# Redesigning an antibody Fv against a phage tail termination protein

The target is a phage tail termination protein from Halomonadaceae: MTPPNALRALHDHLDDGEQLTGLEPVFFRLYPENTEAGAADCILFRPDGGAAPNELMQQPGVTLAICTARPDTGYERAAAIRDYLIANHIADGVCNFQILADIVGPSMLESGRSLYELNVRVWT

Starting Fv (heavy chain H: and light chain L:, each numbered sequentially): VH: EVQLVQSGAEVKKPGSSVKVSCKASGYTFTRKKMHWVRQAPGQGLEWIGEIQPRSGDTNYNQKFKDRATLTVDKSTSTAYMELSSLRSEDTAVYYCARWGYTFSSDGDGNIWGQGTLVTVSS VL: DIQMTQSPSSVSASVGDRVTITCKASQGVYFFFAWYQQKPGKSPKLLIYAGDTRASGVPSRFSDSGSGTDFTLTISSLQPEDFATYFCQQHREPSVTFGGGTKVEIK

Backbone model:
């Protein structure tokens, strides 16, 4: 599974589960400030950036970064997404999702918005 | 086999309404959004809107927001598109579609109904 | 809404010709982009999605290039069965829009 296909699969699965309401999806950005989402609450979908390029070809991972104006909203959304993926770890009988660690955060961004992160493995 | 089977062709008078059905089979109806698209004769494709069958939540193309209503019946796995205040320019083939793009080399999740011709004439 | 500007509106070409169809989005659509083929009287058929992924059964002469806002469908060697109308589509939430279509006619 290619990294773009992994990001797409995770996005579509969360959207099917109505987990993206009020979160503008943003792709391939490392940092949620000064993106095409502007000041809107957003969720970043980015390839797992910690592996060497040849290691990225072995097992695609996705970092979800939930950026919101309110830290309580951010945690609630991150927790809902985590719980949804645990309860619904297979899409269409073929695409698998695994939470790799519990929620990381909060971090405060320069704008004053909060950031929470989830790490998800995606494979077929 | 995943299938979307639509109701038959309709002839309508201006000012009336039409309700097109789309029966889904071969997958879990509540797990995927249903889309509605129309195509006037000799013209391009125009998205009408979408519905999530589990919640009933909808998004509409702004052009149709005042006249289109999307609903589902979960017990029969059937989606409906109703268009009111029909005009002659609403003459088109109406499609339901379930879109999925990334999950399998063997199974494209992009399935369209056969289309329903709606003719609006005096 | 994201507008999709597709060109040309029609092409006359011979068997074996290279055909290029372009589509420009008014804002970025990432990989929420697809190309469809439609023959008269039929439902649209998906050709290419998620960047440059061909749908099952689509010949290798069909390819896509581009990213973000600018996308190109190429038919590397036109065949008689490729007579059809081609549409681009963006499906980035919350809206879906299609290009105006390109009718490919065999000369």
């Amino acid at each position: 599974m290619t990294p773009p296909n992994a990001l797409r699969a995770l996005h579509d699965h969360l959207d099917d589960g109505e987990q993206l309401t009020g979160l503008e999806p943003v792709f391939f950005r490392l940092y949620p400030e000064n993106t095409e989402a502007g000041a809107a609450d957003c969720i970043l979908f980015r390839p797992d950036g910690g592996a060497a390029p040849n290691e990225l070809m072995q097992q695609p991972g996705v970092t979800l970064a939930i950026c919101t104006a309110r830290p309580d909203t951010g945690y609630e959304r991150a927790a809902a997404i985590r719980d949804y993926l645990i309860a619904n770890h297979i899409a269409d009988g073929v695409c698998n999702f695994q939470i790799l660690a519990d929620i990381v955060g909060p971090s405060m961004l320069e704008s004053g918005r909060s950031l929470y992160e989830l790490n998800v493995r995606v494979w077929t | 086999e995943v299938q979307l089977v639509q109701s038959g062709a309709e002839v309508k008078k201006p000012g009336s309404s039409v309700k097109v059905s789309c029966k889904a089979s071969g997958y879990t109806f509540t797990r995927k959004k249903m889309h509605w698209v129309r195509q006037a004769p000799g013209q391009g494709l125009e998205w009408i809107g979408e519905i999530q069958p589990r919640s009933g939540d909808t998004n509409y193309n702004q052009k149709f927001k005042d006249r289109a209503t999307l609903t589902v019946d979960k017990s029969t796995s059937t989606a409906y598109m109703e268009l009111s205040s029909l005009r002659s320019e609403d003459t088109a083939v109406y499609y339901c579609a379930r879109w999925g793009y990334t999950f399998s080399s063997d199974g494209d999740g992009n399935i369209w109904g056969q289309g329903t011709l709606v003719t609006v004439s005096s | 809404d994201i507008q999709m500007t597709q060109s040309p509106s029609s092409v006359s070409a011979s068997v074996g010709d290279r055909v290029t169809i372009t589509c420009k989005a008014s804002q970025g659509v990432y990989f929420f982009f697809a190309w469809y083929q439609q023959k008269p009287g039929k439902s649209p058929k998906l050709l290419i999605y998620a960047g440059d992924t061909r749908a099952s059964g689509v010949p290798s002469r069909f390819s896509d290039s581009g990213s973000g806002t600018d996308f190109t469908l190429t038919i590397s060697s036109l065949q008689p069965e490729d007579f059809a109308t081609y549409f681009c589509q963006q499906h980035r939430e919350p809206s879906v829009t299609f290009g105006g279509g390109t009718k490919v006619e065999i000369k």

Every structure and outcome here is a computed prediction, and none has been tested by experiment.

## The light-chain aromatics and heavy-chain loops

Problem: What does L:F31I do in CDR-L1?

Solution: Computed binding goes down sharply. L:Phe31 lies against target Pro4, Leu7, Arg8, Phe27 and Phe28, and its backbone hydrogen-bonds to Arg8. The mutant has no reliable placement on the target. Isoleucine is hydrophobic but smaller, so this particular parent may depend on the ring's broad coverage of the patch.

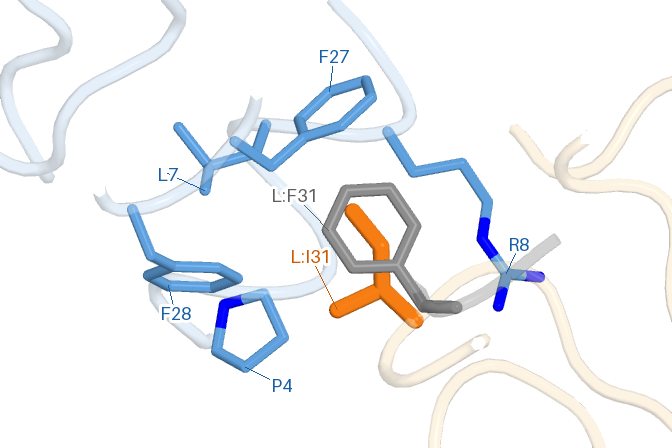
L:F31I, with the old side chain gray, the new one orange, and target Pro4, Leu7, Arg8, Phe27 and Phe28 blue. Each close-up shows one of several predicted models, with close polar atoms joined by dashes; only those that persist from model to model count as bonds in the text.

Problem: How does H:K33F fare in CDR-H1?

Solution: Predicted affinity falls steeply. H:Lys33 forms a salt bridge with target Asp15, and the mutant cannot be docked with confidence. Phenylalanine would probably leave that carboxylate beside a nonpolar ring without a compensating charge.

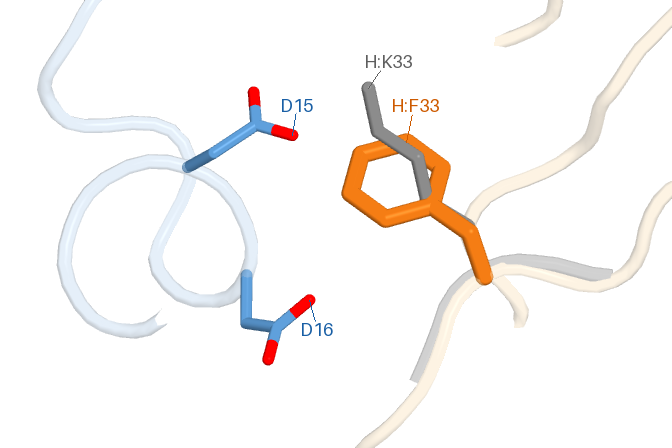
H:K33F laid onto the parent's pose, beside target Asp15 and Asp16.

Problem: What follows from H:W99F in CDR-H3?

Solution: Predicted binding is essentially unchanged. Neither ring makes a lasting contact with the target, which may explain why ring size matters little here. The parent sequence keeps tryptophan.

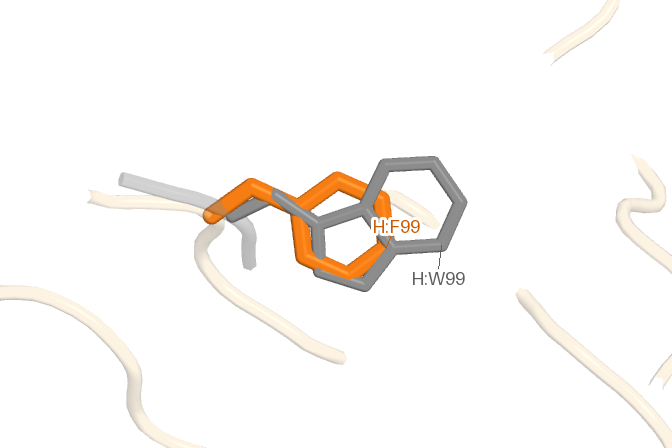
H:W99F, with no target residue near enough to draw.

Problem: What is the effect of L:H91F in CDR-L3?

Solution: The mutant comes out far behind in the prediction. L:His91 both rests against target Arg8 and hydrogen-bonds to it, whereas phenylalanine yields no dependable complex. The new ring has no nitrogen to accept that bond, suggesting that shape alone is insufficient.

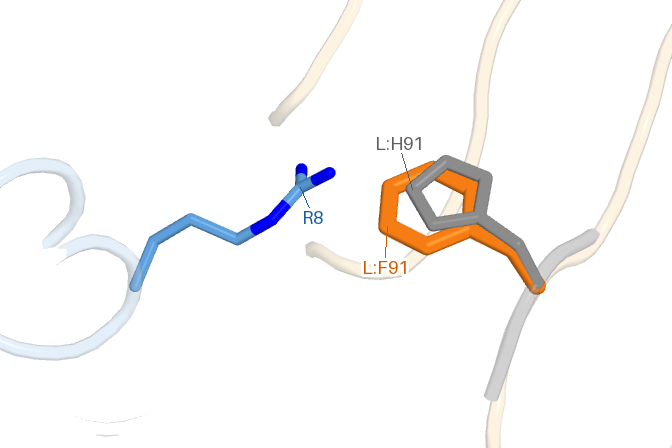
L:H91F overlaid on the parent's pose, next to target Arg8.

Problem: What happens when H:Q52N shortens an amide in CDR-H2?

Solution: Predicted binding is greatly reduced. H:Gln52 hydrogen-bonds to the backbone of target Asp16 and leans on Glu18, while the mutant's position is uncertain. Asparagine offers the same chemistry with one methylene less, so lost reach is a plausible cause.

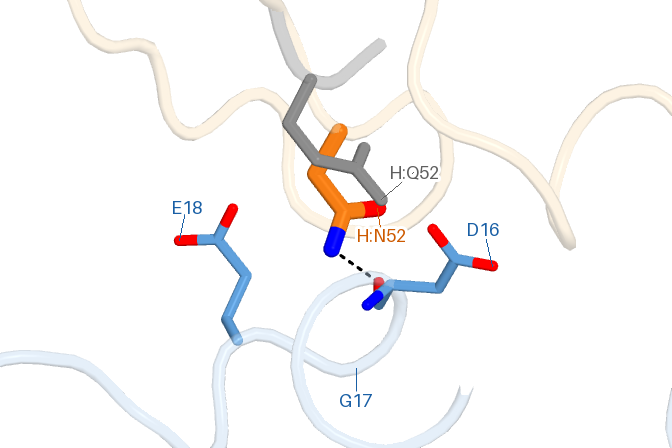
H:Q52N near target Asp16, Gly17 and Glu18.

## CDR-H3, CDR-L1 and the surrounding loops

Problem: How does the combination H:K32N/H:F103I/L:H91E perform?

Solution: It is predicted to impair binding severely. In the parent, H:Lys32 forms salt bridges with target Asp16 and Asp92, H:Phe103 grazes target Asp92 and Val94, and L:His91 engages target Arg8. No clear binding mode emerges for the mutant. Removing a positive charge and adding a negative one may suit this largely acidic site poorly, but the individual effects cannot be separated.

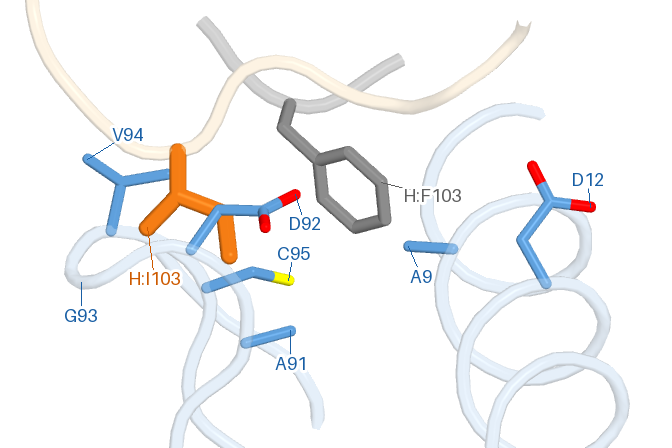
H:F103I laid onto the parent's pose, with target residues including Asp12, Asp92 and Val94.

Problem: What do the amides of L:Y30N/L:F31Q/L:T53N do?

Solution: Computed binding goes down a long way. L:Tyr30 lies against target Phe27 and hydrogen-bonds to Glu36, L:Phe31 covers the adjoining hydrophobic patch, and L:Thr53 in CDR-L2 just brushes target Asn5. The mutant has no convincing fit. Losing both rings could be responsible, although this mutant isolates none of its replacements.

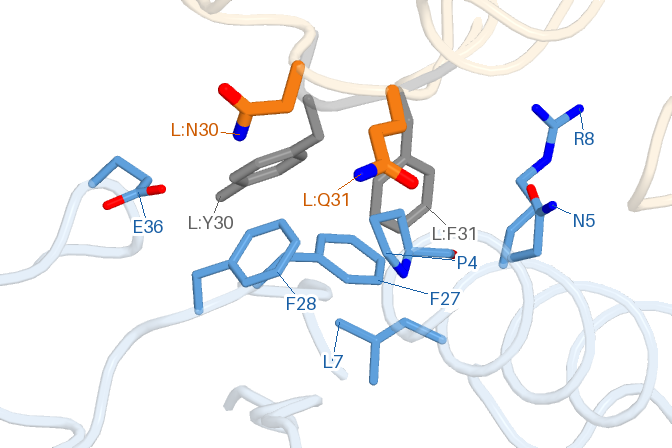
L:Y30N/L:F31Q overlaid on the parent's pose, with target residues including Pro4, Arg8, Phe27 and Glu36.

Problem: Where does H:Q52Y/H:T102Y/H:F103S leave the design?

Solution: It comes out well behind in the prediction, by a large margin. Of the original residues, only H:Gln52 has substantial contacts, with target Asp16 and Glu18. H:Thr102 has no consistent partner, and H:Phe103 only skims the surface. With the mutant's placement unresolved, the contacts do not reveal which replacement is costly.

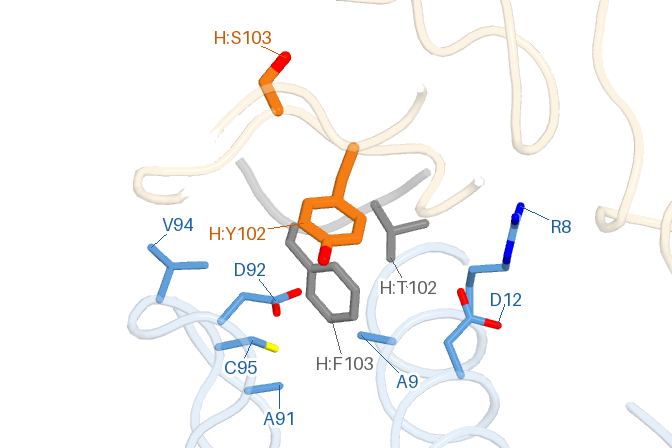
H:T102Y/H:F103S laid onto the parent's pose, with target residues including Arg8, Asp12, Asp92 and Val94.

Problem: What results from H:R31Y/L:Y30M/L:F32M?

Solution: Predicted affinity falls sharply. H:Arg31 has only glancing contact with target Asp16 and Ile90, but L:Tyr30 meets target Phe27, and L:Phe32 sits against target Arg8, His11 and Phe27. The mutant gives no trustworthy complex. Flexible methionines may be poor substitutes for flat rings, though the heavy-chain replacement could also contribute.

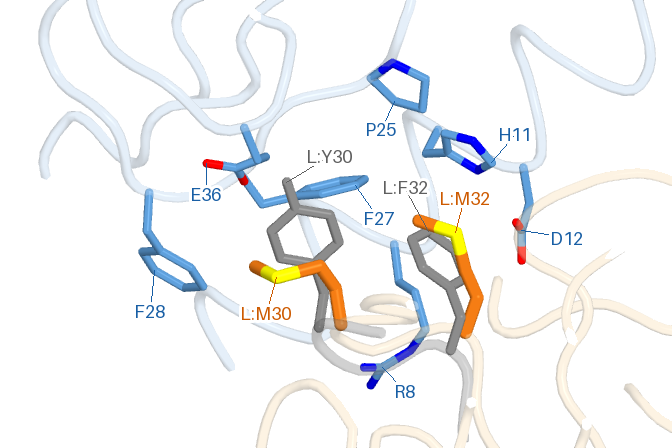
L:Y30M/L:F32M with target residues including Arg8, His11, Phe27 and Glu36.

Problem: What does L:F32G do by itself?

Solution: Predicted binding is heavily reduced. Glycine has no side chain to put against target Arg8, His11 and Phe27, and the Fv no longer has a well-defined position. Lost packing is the likely cause, perhaps compounded by a more flexible loop.

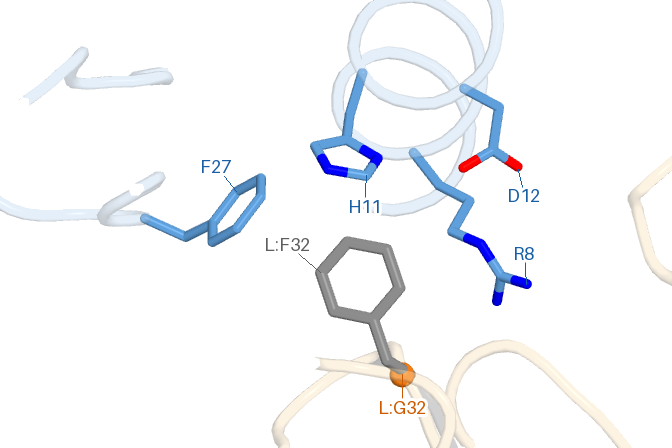
L:F32G overlaid on the parent's pose, beside target Arg8, His11, Asp12 and Phe27.

Problem: And L:Y30V, in the same loop?

Solution: Computed binding goes down, though less drastically. Valine is probably too short to reproduce tyrosine's contact with target Phe27, and it lacks the hydroxyl for target Glu36. The mutant's pose is too uncertain to confirm either explanation. The starting design remains the parent sequence.

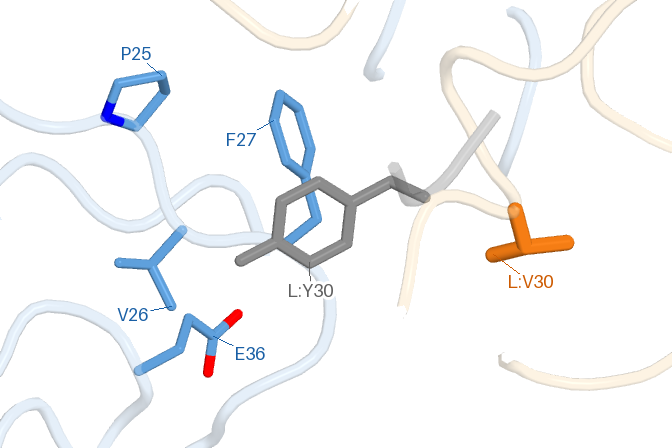
L:Y30V near target Pro25, Val26, Phe27 and Glu36.

## Around target Asp15

Problem: How does the charge reversal L:E93R in CDR-L3 fare?

Solution: Predicted affinity rises. L:Glu93 has no stable target contact, whereas arginine lies against target Asp15 and forms a salt bridge with it. A long, positive side chain appears to complement this acidic surface where a negative one cannot. The mutant becomes the parent sequence.

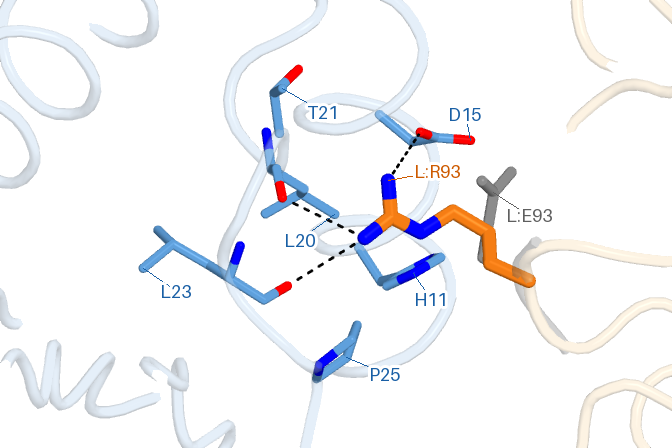
L:E93R with target residues including His11, Asp15 and Leu20.

Problem: What does H:Q52Y do alone on this parent?

Solution: It is predicted to improve binding. Tyrosine trades glutamine's hydrogen bond to the target Asp16 backbone for one to Asp15, and rests against both Asp15 and Glu18. These contacts seem to outweigh the loss of a salt bridge between H:Arg54 and target Glu18. Together with the asparagine result, this suggests that the position needs a hydrogen-bonding group with enough reach.

The replacement is carried forward. Its earlier appearance in a poorly performing mutant came with CDR-H3 changes and without L:Arg93, so a combination can conceal a useful member.

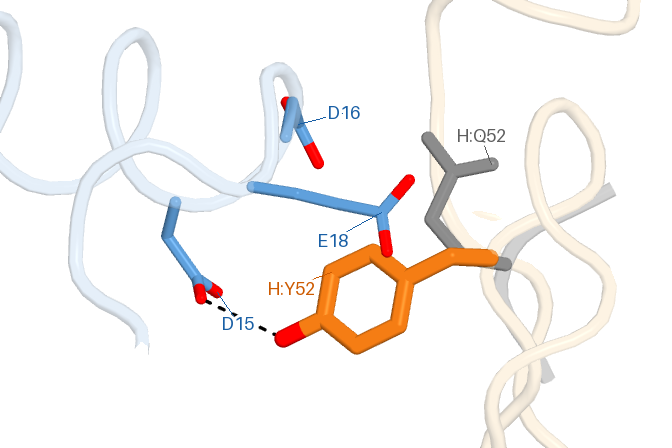
H:Q52Y beside target Asp15, Asp16 and Glu18.

## CDR-L1 and the CDR-L2 region

Problem: How does L:F31I behave with L:Arg93 and H:Tyr52 in place?

Solution: Predicted binding is about unchanged. Isoleucine retains the contacts with target Pro4, Leu7, Arg8 and Phe28, losing the one with Phe27. The same replacement is very costly in the starting design, so the added contacts around target Asp15 may make the interface less dependent on this ring. The parent sequence retains phenylalanine.

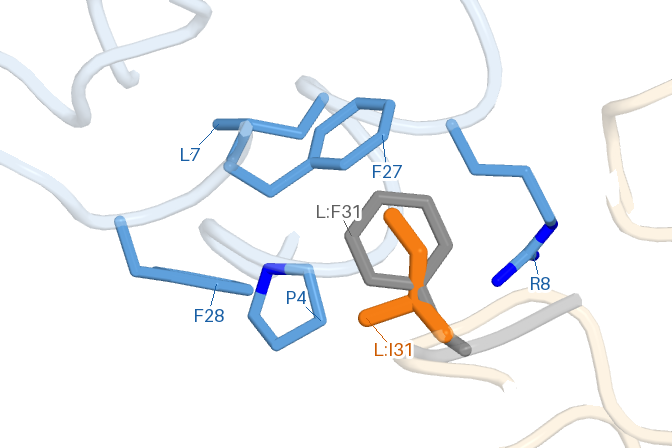
L:F31I among target Pro4, Leu7, Arg8, Phe27 and Phe28.

Problem: What comes of making the next position polar with L:F32Q?

Solution: The mutant comes out behind in the prediction. In this parent, L:Phe32 presses against target His11 and Phe27. Glutamine still touches Phe27 and now hydrogen-bonds to His11, while H:Phe103 gains contacts with target Met1 and Thr124. These apparently do not repay the loss of aromatic packing, in keeping with the glycine result, and L:Phe32 stays.

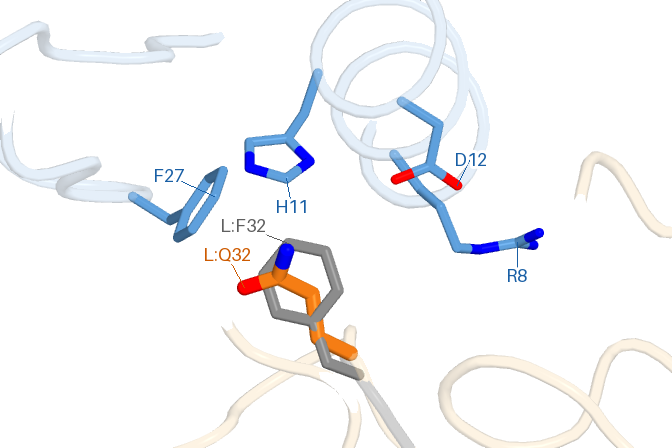
L:F32Q next to target Arg8, His11, Asp12 and Phe27.

Problem: What is the effect of L:G51D in CDR-L2?

Solution: Computed binding stays about level. Glycine has no regular target partner, whereas aspartate reaches target Pro4, and H:Tyr101 picks up a contact with target Asp92. Proline offers a carboxylate no complementary charge, which may be why the added contact brings no clear benefit. The replacement is not kept.

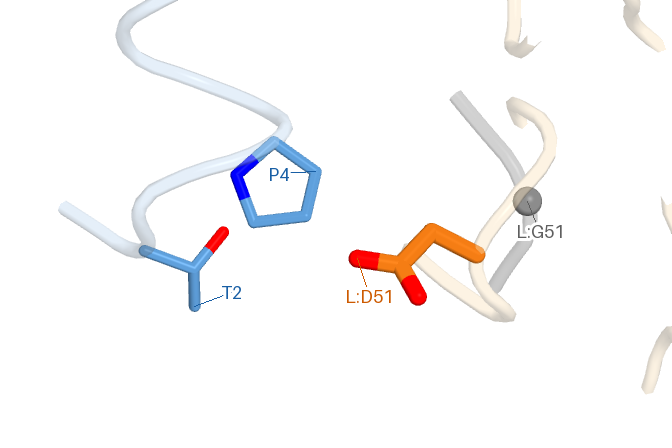
L:G51D near target Thr2 and Pro4.

Problem: How does H:F103S/L:Y49F/L:T53N compare with the parent sequence?

Solution: Predicted binding is improved, and all three replacements are kept. Their own contacts hardly change: heavy-chain position 103 has no persistent partner before or after, light-chain framework position 49 still lies against target Arg8, and L:Asn53 hydrogen-bonds to target Asn5 as threonine does.

Elsewhere, H:Asp108 gains a backbone-to-backbone hydrogen bond with target Asp92, and the L:Ala50 backbone gains one to target Arg8. The loops may be settling more favorably, but no single replacement can take the credit.

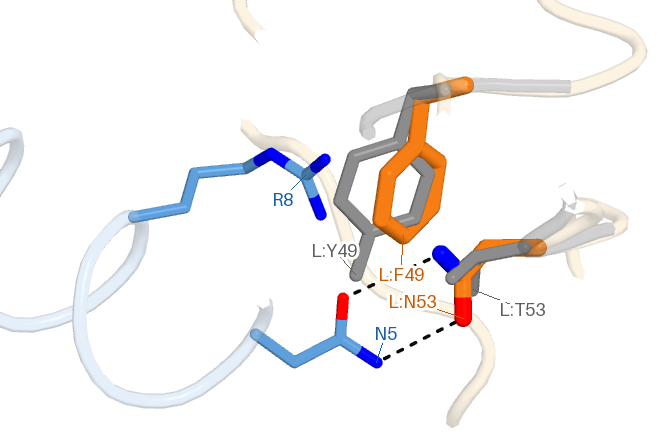
L:Y49F/L:T53N beside target Asn5 and Arg8.

## The whole interface

The best design carries H:Q52Y/H:F103S/L:Y49F/L:T53N/L:E93R. It comes out far ahead of the start in the prediction, with a confidently modelled interface.

Its sequence: VH: EVQLVQSGAEVKKPGSSVKVSCKASGYTFTRKKMHWVRQAPGQGLEWIGEIYPRSGDTNYNQKFKDRATLTVDKSTSTAYMELSSLRSEDTAVYYCARWGYTSSSDGDGNIWGQGTLVTVSS VL: DIQMTQSPSSVSASVGDRVTITCKASQGVYFFFAWYQQKPGKSPKLLIFAGDNRASGVPSRFSDSGSGTDFTLTISSLQPEDFATYFCQQHRRPSVTFGGGTKVEIK

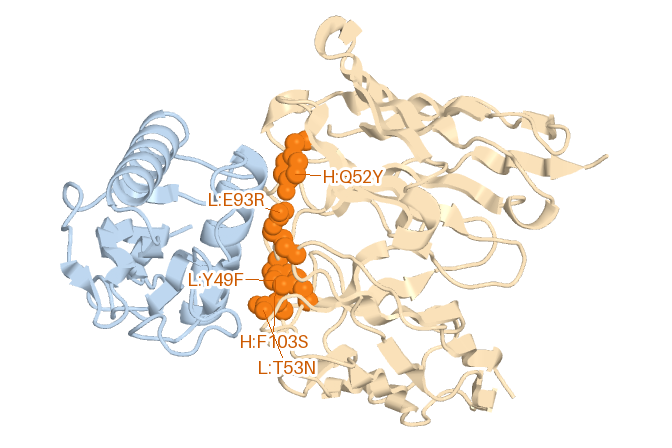
The final complex, with the target pale blue, the binder pale orange and side chains that differ from the start as orange spheres.

Against the target's acidic residues, the predictions favor long, positive side chains. H:Lys33 and L:Arg93 pair with target Asp15, and H:Lys32 with target Asp16 and Asp92. The final model also pairs H:Arg98 with target Asp92 and L:Arg92 with target Glu24, although neither position is tested by replacement. At heavy-chain position 52, tyrosine is preferred, supplying both packing and a hydrogen bond.

Across target Pro4, Leu7, Arg8, His11, Phe27 and Phe28, the predictions favor the aromatic row of L:Tyr30, L:Phe31 and L:Phe32. Isoleucine is tolerated in the middle position only in the improved parent. L:His91 is preferred to phenylalanine, and H:Ser103, L:Phe49 and L:Asn53 are supported as a set.

The predictions argue against removing the CDR-H1 lysines, shortening heavy-chain residue 52, or exchanging the CDR-L1 rings for small or polar side chains. They favor matching charge to the acidic patch and broad packing surfaces to the hydrophobic one over simply adding contacts.